# Substitutions in a minibinder against a polyketide cyclase

Target, a polyketide cyclase from the Terrabacteria group: MPVHIEVSQVIGRPLEKVFHFIVHEHVRNHPRWDPDIELEQLSEGPIGMGTLIRRTNVRSGTPVEGSMQVVEFEEKQAFATLIHDGPVEMLGRISFEELGDNQTRVTTSVDFPGLDETKIDRNFMLSRLERSQQNRKQLIESEL

Starting binder: MEKRYMDMTLEELREKFARAAERIKRKLVRGEPLTREERHLLYAFHFFLPKAFREFMEEVERER

Folding the sequences together gives this model.
Amino acid sequence: MPVHIEVSQVIGRPLEKVFHFIVHEHVRNHPRWDPDIELEQLSEGPIGMGTLIRRTNVRSGTPVEGSMQVVEFEEKQAFATLIHDGPVEMLGRISFEELGDNQTRVTTSVDFPGLDETKIDRNFMLSRLERSQQNRKQLIESEL
Amino acid sequence: MEKRYMDMTLEELREKFARAAERIKRKLVRGEPLTREERHLLYAFHFFLPKAFREFMEEVERER
């Protein structure tokens, strides 16, 4: 069974602004909430279905080049990318739910195709995701 | 490369890293660039064996 980790959080900002910050400005803002990641858009045009992004991960102390390709794009609803971090493949998905009162629920998940729990420390990866998502929430709430 | 890191057992990965560990450590201590293959191996070690990776990086820091 593929490994799946997931974090939900409520961001005290309107859906339109949250989606724009996270998805439309993804290349600019992702490194701000996760400074171990650098991004460069390779395809032309605004971010959308099929957008190709060069990704550099420095988390191990030296750069590992990879890619992100948008595989789901639904305005104000969902954004998913197929991610390669060097030899590692992941599927990242972000979904959005308007809660009213200028609040947005953002659910972020990562799937590791072809891996099971015997090969990956799920709790370690979940904790890392939780920290990056908290950073993202704080950034959004301070800036928007 | 015949076998992807995603397809290795943790023991296979540990053994593969062990064969390169001193070379990678020396380069990291001296600030020398790793090859692409060395960077991928180090990242796979980090990803699949994070506790062992932390111990290895502590050794690197002690020798700087």

All structures and binding effects described here are computed predictions, and none has been measured.

## Design 1: M6→Q and L10→E

Binder loop residue M6 rests against target V88 and L115 and makes a backbone hydrogen bond to K119, which L10 in binder helix 1 also touches. Would M6→Q with L10→E be a gain or a loss for binding?

A predicted loss. No reliable complex emerges. Polar side chains may suit these greasy contacts poorly, though neither substitution can be blamed alone.

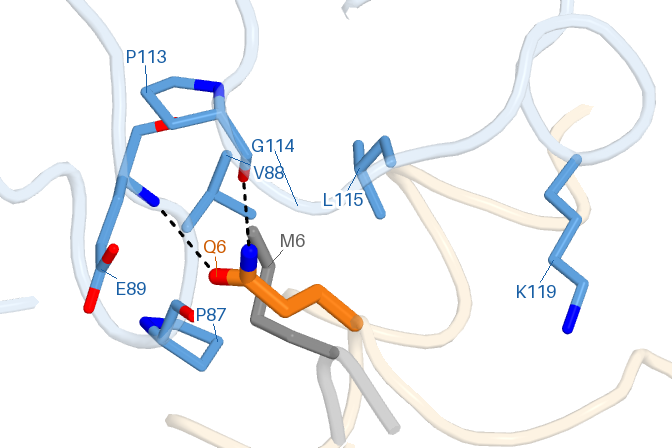
M6→Q near target V88, L115 and K119, with the old side chain gray, the new one orange and target residues blue. Dashes in these pictures mark polar contacts in a single prediction; only those that persist from model to model count as bonds in the text.

## Design 2: D7→G

D7, in the same binder loop, only grazes target K119. Would the binder bind better or worse after D7→G?

Far worse, by prediction, and its position on the target becomes uncertain. So faint a contact does not explain this, but glycine may loosen a loop whose backbone holds K119.

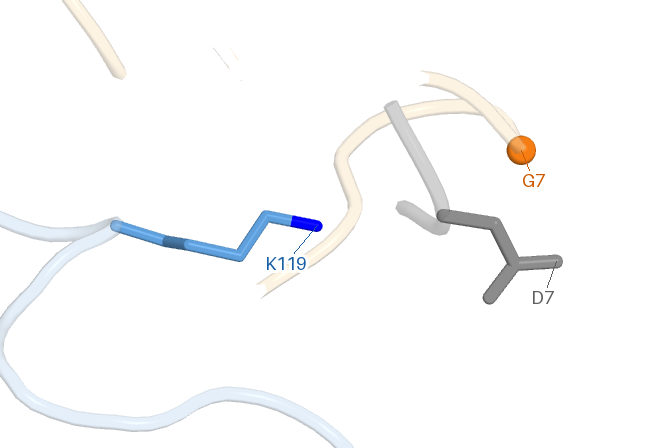
D7→G beside target K119, overlaid on the earlier pose.

## Design 3: A44→G

A44 in binder helix 2 lightly brushes target P87. Is the A44→G variant a poorer binder than the best design so far?

No, it is predicted to be about equivalent. G44 still brushes P87, and binder F48 gains contact with target I120. The methyl group seems to matter little, and the starting design stays.

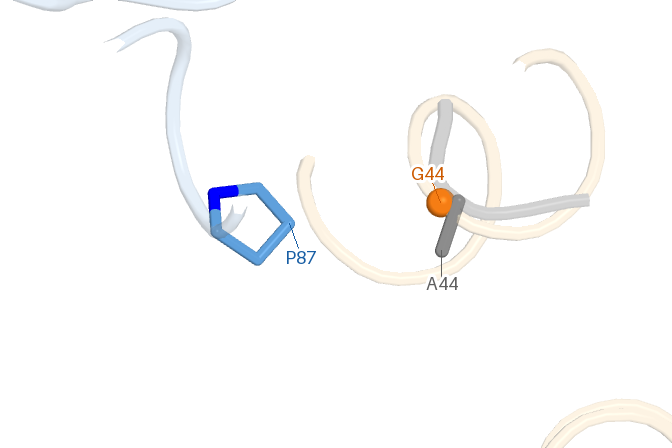
A44→G beside target P87.

## Design 4: L10→R and R39→W

Binder L10 touches target K119, while R39 in binder helix 2 lies against target T62 and P63 and hydrogen-bonds to the P63 backbone. Would L10→R with R39→W be a gain or a loss?

A large predicted loss, with no dependable binding mode. Arginine could repel K119, or the bulky tryptophan could fit poorly against the target loop.

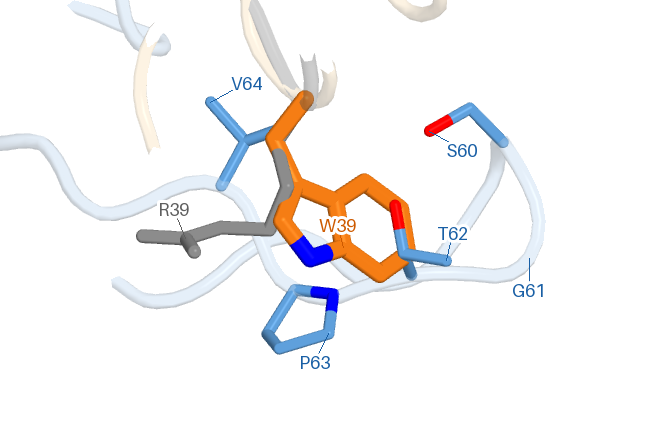
R39→W near target T62 and P63, overlaid on the earlier pose.

## Design 5: Y43→F

Y43 in binder helix 2 sits against target N57, V64, D85 and V88, hydrogen-bonding to N57 and D85. Would binding be better or worse after Y43→F?

Better, as modelled, and F43 is carried forward. The ring loses both hydrogen bonds but keeps its neighbors and adds target P87, while binder F48 reaches target I120. The hydroxyl's bonds may not have repaid the cost of removing it from water.

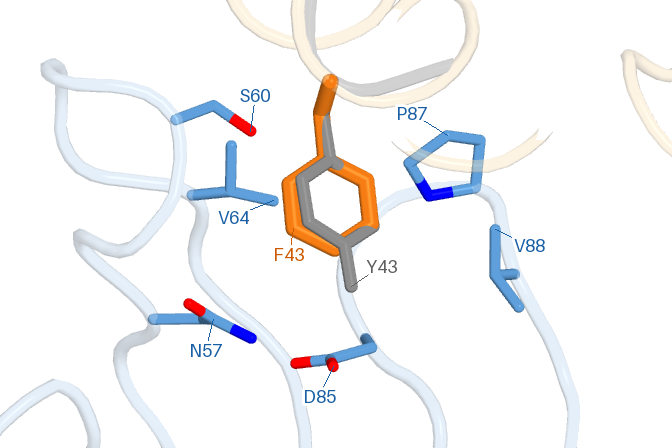
Y43→F among target N57, V64, D85, P87 and V88.

## Design 6: F43→Y and H46→L

Binder F43 occupies the site around target V64 and V88. H46, a helical turn away, touches target R59 and hydrogen-bonds to S60. Is the variant with F43→Y and H46→L a poorer binder than the best design so far?

Yes, it is predicted to be far poorer, and it cannot be placed reliably. Restoring tyrosine undoes the previous gain, and leucine probably adds to the damage because its side chain cannot hydrogen-bond to this polar patch.

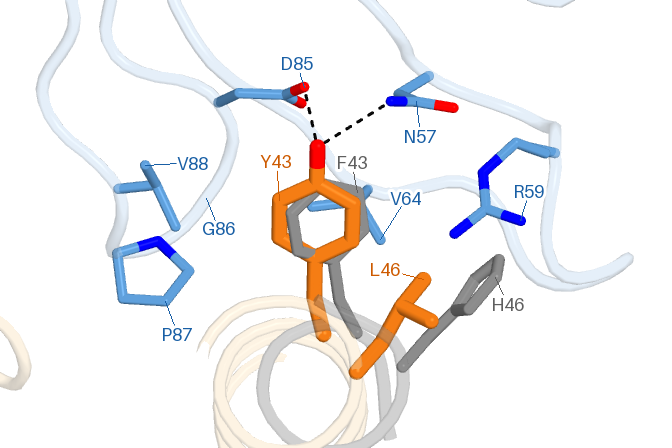
F43→Y and H46→L near target N57, R59, V64 and D85.

## Design 7: M8→L

Binder loop residue M8 makes a backbone hydrogen bond to target K119. Would M8→L be a gain or a loss?

A computed loss. L8 only skims K119, and the hydrogen bond is gone. The branched side chain may shift the loop enough to misalign its backbone.

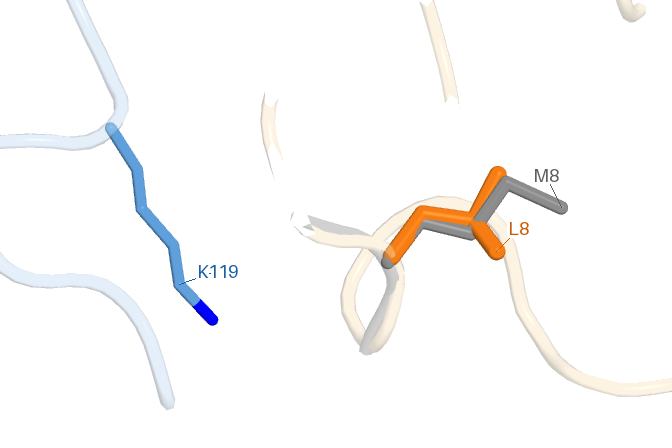
M8→L beside target K119.

## Design 8: R4→L

R4, in the binder's opening loop, has no lasting contact with the target. Would the binder bind better or worse after R4→L?

Worse, according to the prediction. L4 makes no lasting contact either, so the contacts leave this result unexplained.

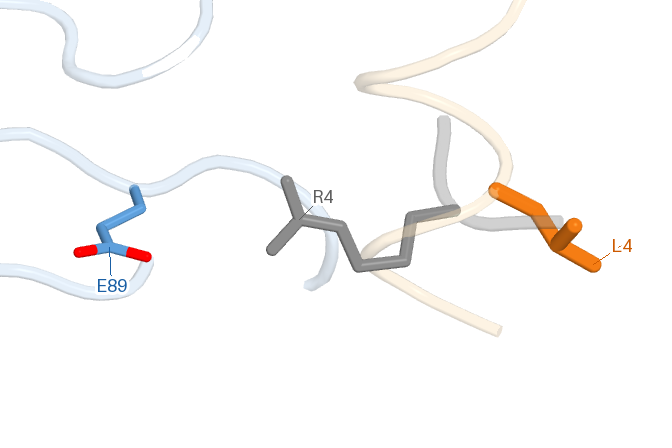
R4→L shown with target E89.

## Design 9: K25→R and F53→H

K25 in binder helix 1 has no regular partner on the target, while F53 in helix 3 leans on target S60. Is the variant with K25→R and F53→H a poorer binder than the best design so far?

No, it is a better predicted binder, and both substitutions are kept. H53 still touches S60 and now hydrogen-bonds to its backbone, although binder L34, R39 and F48 lose some packing. R25 finds no partner. The new bond is a plausible cause, but neither substitution is tested alone.

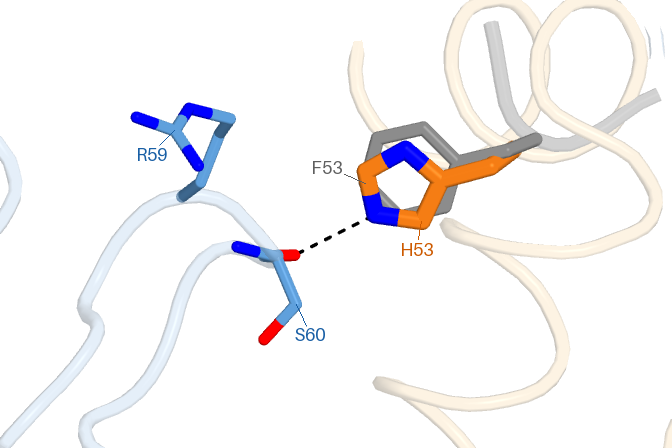
F53→H beside target R59 and S60.

## Design 10: L34→E and F43→Y

Binder loop residue L34 grazes target T62, and binder F43 contacts target N57, S60, V64, D85 and V88. Would L34→E with F43→Y be a gain or a loss?

Neither one: predicted binding is similar, and the pair is not kept. E34 hydrogen-bonds to T62 and Y43 to D85, while binder L42 gains contact with T62. These additions at T62 may offset the tyrosine's earlier disadvantage.

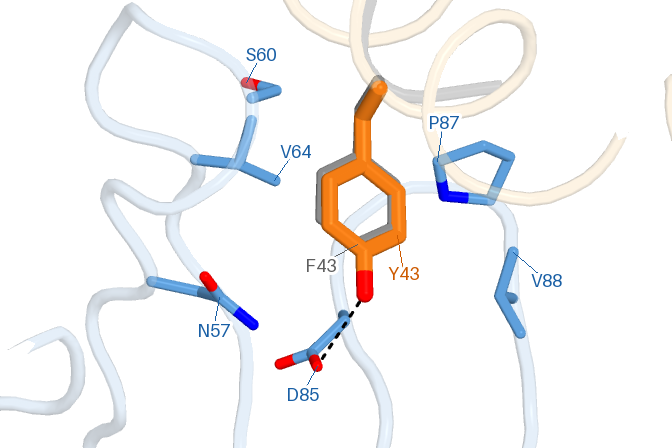
F43→Y among target S60, V64, D85 and V88.

## Design 11: R39→I and F43→L

Binder R39 hydrogen-bonds to the backbone of target P63, and binder F43 nestles among target V64, D85 and V88. Would binding be better or worse after R39→I and F43→L?

Much worse, by prediction, with no convincing complex. Isoleucine cannot replace arginine's side-chain hydrogen bond, and leucine probably fills the site less well than a flat ring. Either could be responsible.

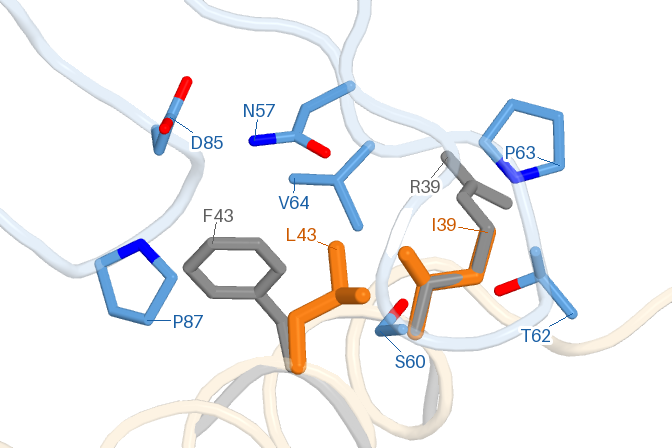
R39→I and F43→L near target P63, V64 and D85, overlaid on the earlier pose.

## Design 12: L34→H and F48→D

Binder L34 skims target T62, while F48 in binder helix 2 presses against target L115 and K119. Is the variant with L34→H and F48→D a poorer binder than the best design so far?

Yes, far poorer as computed, and its placement is uncertain. A likely reason is that a short, charged aspartate cannot cover hydrophobic L115, although H34 may contribute.

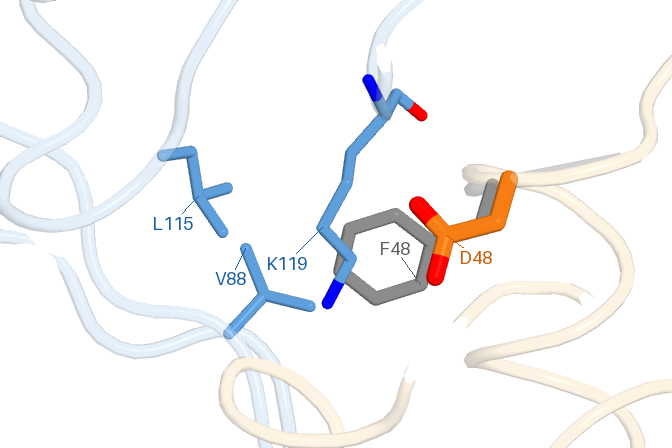
F48→D near target V88, L115 and K119, overlaid on the earlier pose.

## Design 13: L42→P and M57→Q

L42 in binder helix 2 touches target S60, and M57 in helix 3 brushes target S60 and G61. Would L42→P with M57→Q be a gain or a loss?

A large predicted loss. P42 meets target T62 instead, and Q57 keeps the same faint contacts. Binder H40 loses target P87, though binder M6 gains it, and binder L34 and R39 engage T62. Proline lacks the backbone NH that a helix uses, so it may distort the main binding helix.

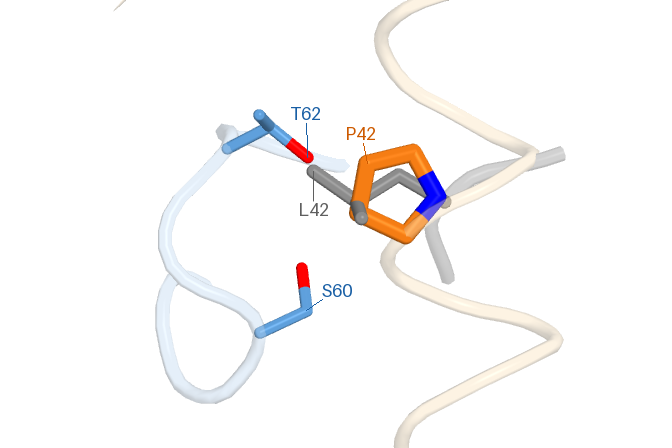
L42→P near target S60 and T62.

## Design 14: M8→L and H46→D

Binder M8 has a backbone hydrogen bond to target K119. Binder H46 touches target R59 and S60 and now hydrogen-bonds to R128. Would the binder bind better or worse after M8→L and H46→D?

Neither, binding is expected to be similar, and the pair is dropped. L8 again loses its bond, while D46 forms salt bridges with R59 and R128, and binder L34, F43 and F48 add packing. Since M8→L alone was unfavorable, pairing aspartate with the arginines probably compensates.

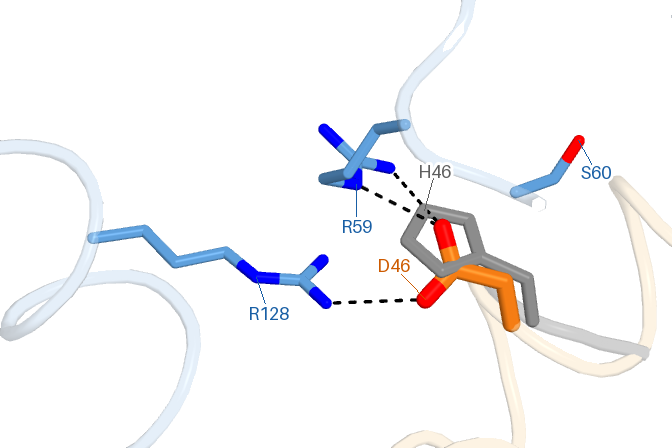
H46→D with target R59, S60 and R128.

## Design 15: L10→F and L28→R

In binder helix 1, L10 touches target K119 and L28 has no persistent target contact. Is the variant with L10→F and L28→R a poorer binder than the best design so far?

Yes, a poorer predicted binder. F10 touches target T118 as well as K119, R28 hydrogen-bonds to the backbone of target G61, and binder L34 meets target T62. Binder F48 loses K119, perhaps crowded by the new ring, but the contacts give no clear explanation.

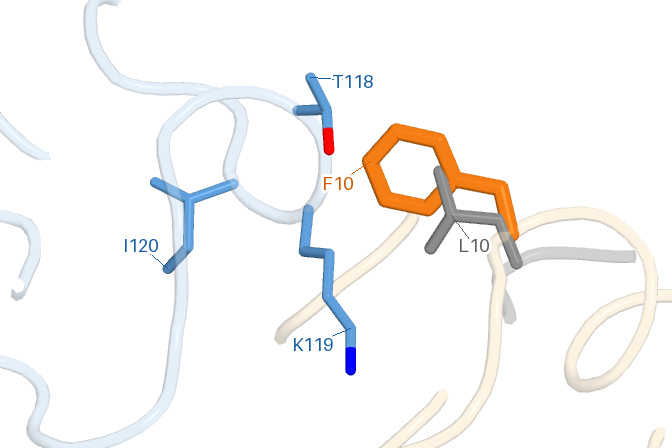
L10→F beside target T118 and K119.

## Design 16: R39→K and H46→Y

Binder R39 hydrogen-bonds to the backbone of target P63. Binder H46 lies against target R59 and S60 and hydrogen-bonds to R128. Would R39→K with H46→Y be a gain or a loss?

A predicted gain, and both are carried forward. K39 trades the P63 bond for contact with target T62. Y46 keeps histidine's partners and also reaches target F124, while binder F43 regains target P87. A larger ring that still hydrogen-bonds may suit this mixed surface, though the credit cannot be separated from K39.

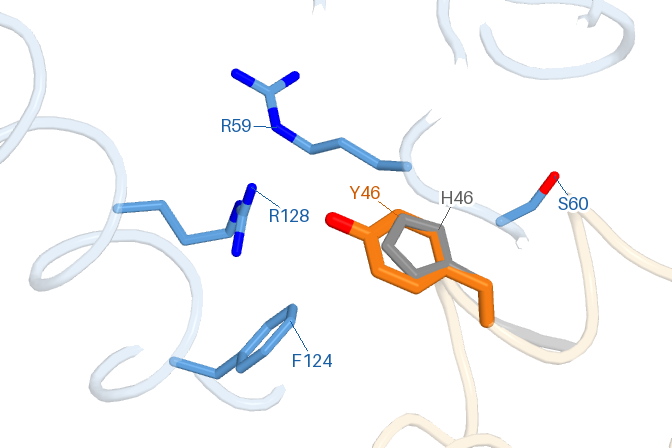
H46→Y among target R59, S60, F124 and R128.

## Design 17: M6→Y and H40→E

Binder M6 touches target V88 and L115 and has a backbone hydrogen bond to K119. H40 in binder helix 2 covers target G86 and P87. Would binding be better or worse after M6→Y and H40→E?

Neither, it is modelled as similar, and the pair is not adopted. Y6 keeps those contacts and adds a hydrogen bond to the backbone of target E89. E40 retains only P87, and binder Y46 loses target F124, so gains and losses may cancel.

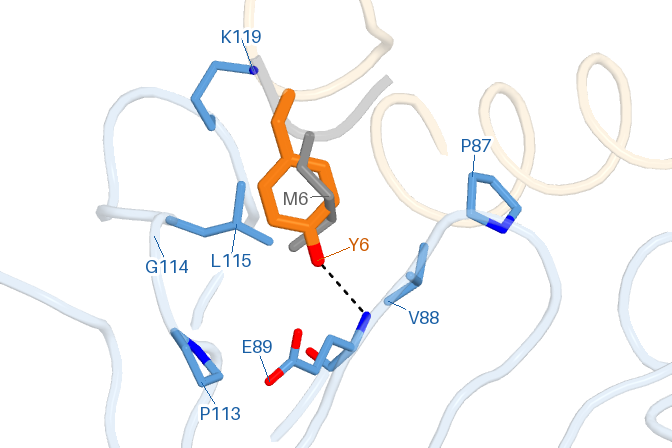
M6→Y near target V88, E89, L115 and K119.

## Design 18: H40→I and F48→E

Binder H40 rests on target G86 and P87, and binder F48 on target L115, K119 and I120. Is the variant with H40→I and F48→E a poorer binder than the best design so far?

Yes, far poorer by prediction, with no trustworthy arrangement on the target. As in design 12, an acid replaces F48, suggesting that this hydrophobic patch tolerates a carboxylate badly. Both designs, however, carry a second substitution.

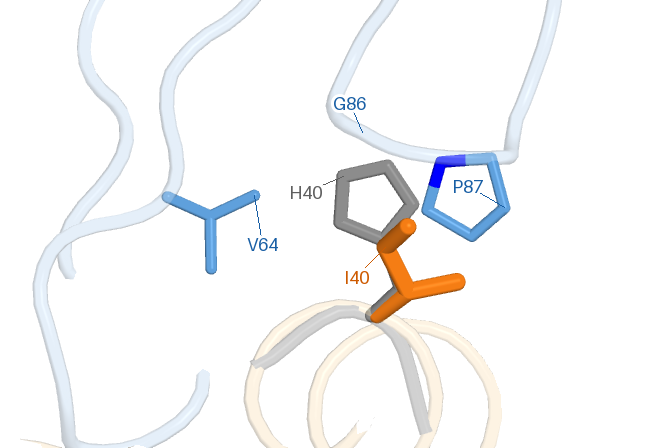
H40→I near target G86 and P87, overlaid on the earlier pose.

## Design 19: F43→T

Binder F43 contacts target N57, S60, V64, D85, P87 and V88. Would F43→T be a gain or a loss?

A computed loss. T43 hydrogen-bonds to S60 and touches P87 but gives up the rest. Binder F47 exchanges target I120 for D85 and M90, and binder L42 meets target T62. Threonine is probably too small to span the site.

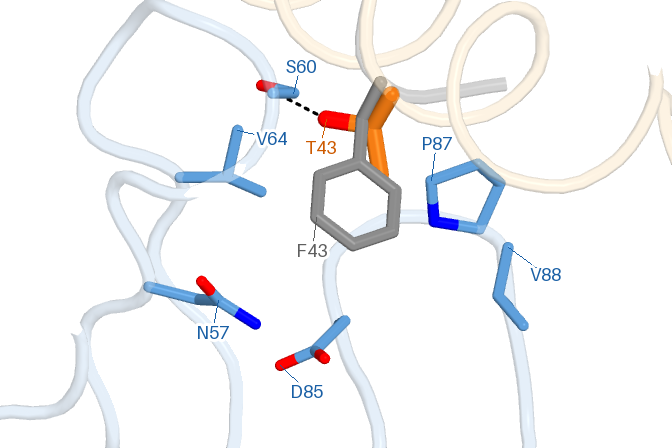
F43→T among target S60, V64, D85 and P87.

## What this target wants from a binder

Design 16 is the best overall and is predicted to bind far better than the start, with a confidently modelled interface. It carries K25→R, R39→K, Y43→F, H46→Y and F53→H.

Final binder: MEKRYMDMTLEELREKFARAAERIRRKLVRGEPLTREEKHLLFAFYFFLPKAHREFMEEVERER

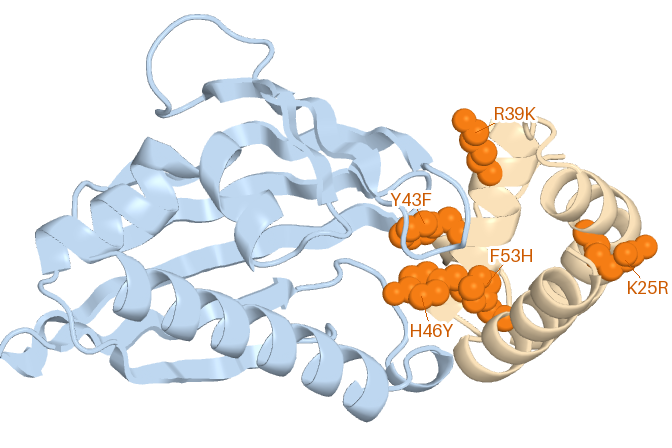
The final complex, with the target pale blue, the binder pale orange and side chains that differ from the start as orange spheres.

The predictions favor an aromatic face on binder helix 2. Phenylalanine does best at position 43, between target V64 and V88. Binder F47 and F48 cover the hydrophobic surface formed by target V88, F112, L115, I120 and M125, although F47 is never varied.

Near target R59, S60 and R128, the predictions favor polar groups. Tyrosine at binder position 46 and histidine at 53 each combine a ring with a hydrogen bond, and aspartate at 46 also looks compatible. All of these come from paired substitutions, with Y46 accompanied by K39 and H53 by R25.

The binder's opening loop, which holds target K119 through backbone hydrogen bonds, fares best with R4, D7 and M8 intact, while position 6 appears to accept methionine or tyrosine. The predictions argue against a small side chain at 43 and, less directly, against acids at 48, leucine at 46, proline within helix 2 and replacing L10. Added contacts alone do not ensure better predicted binding.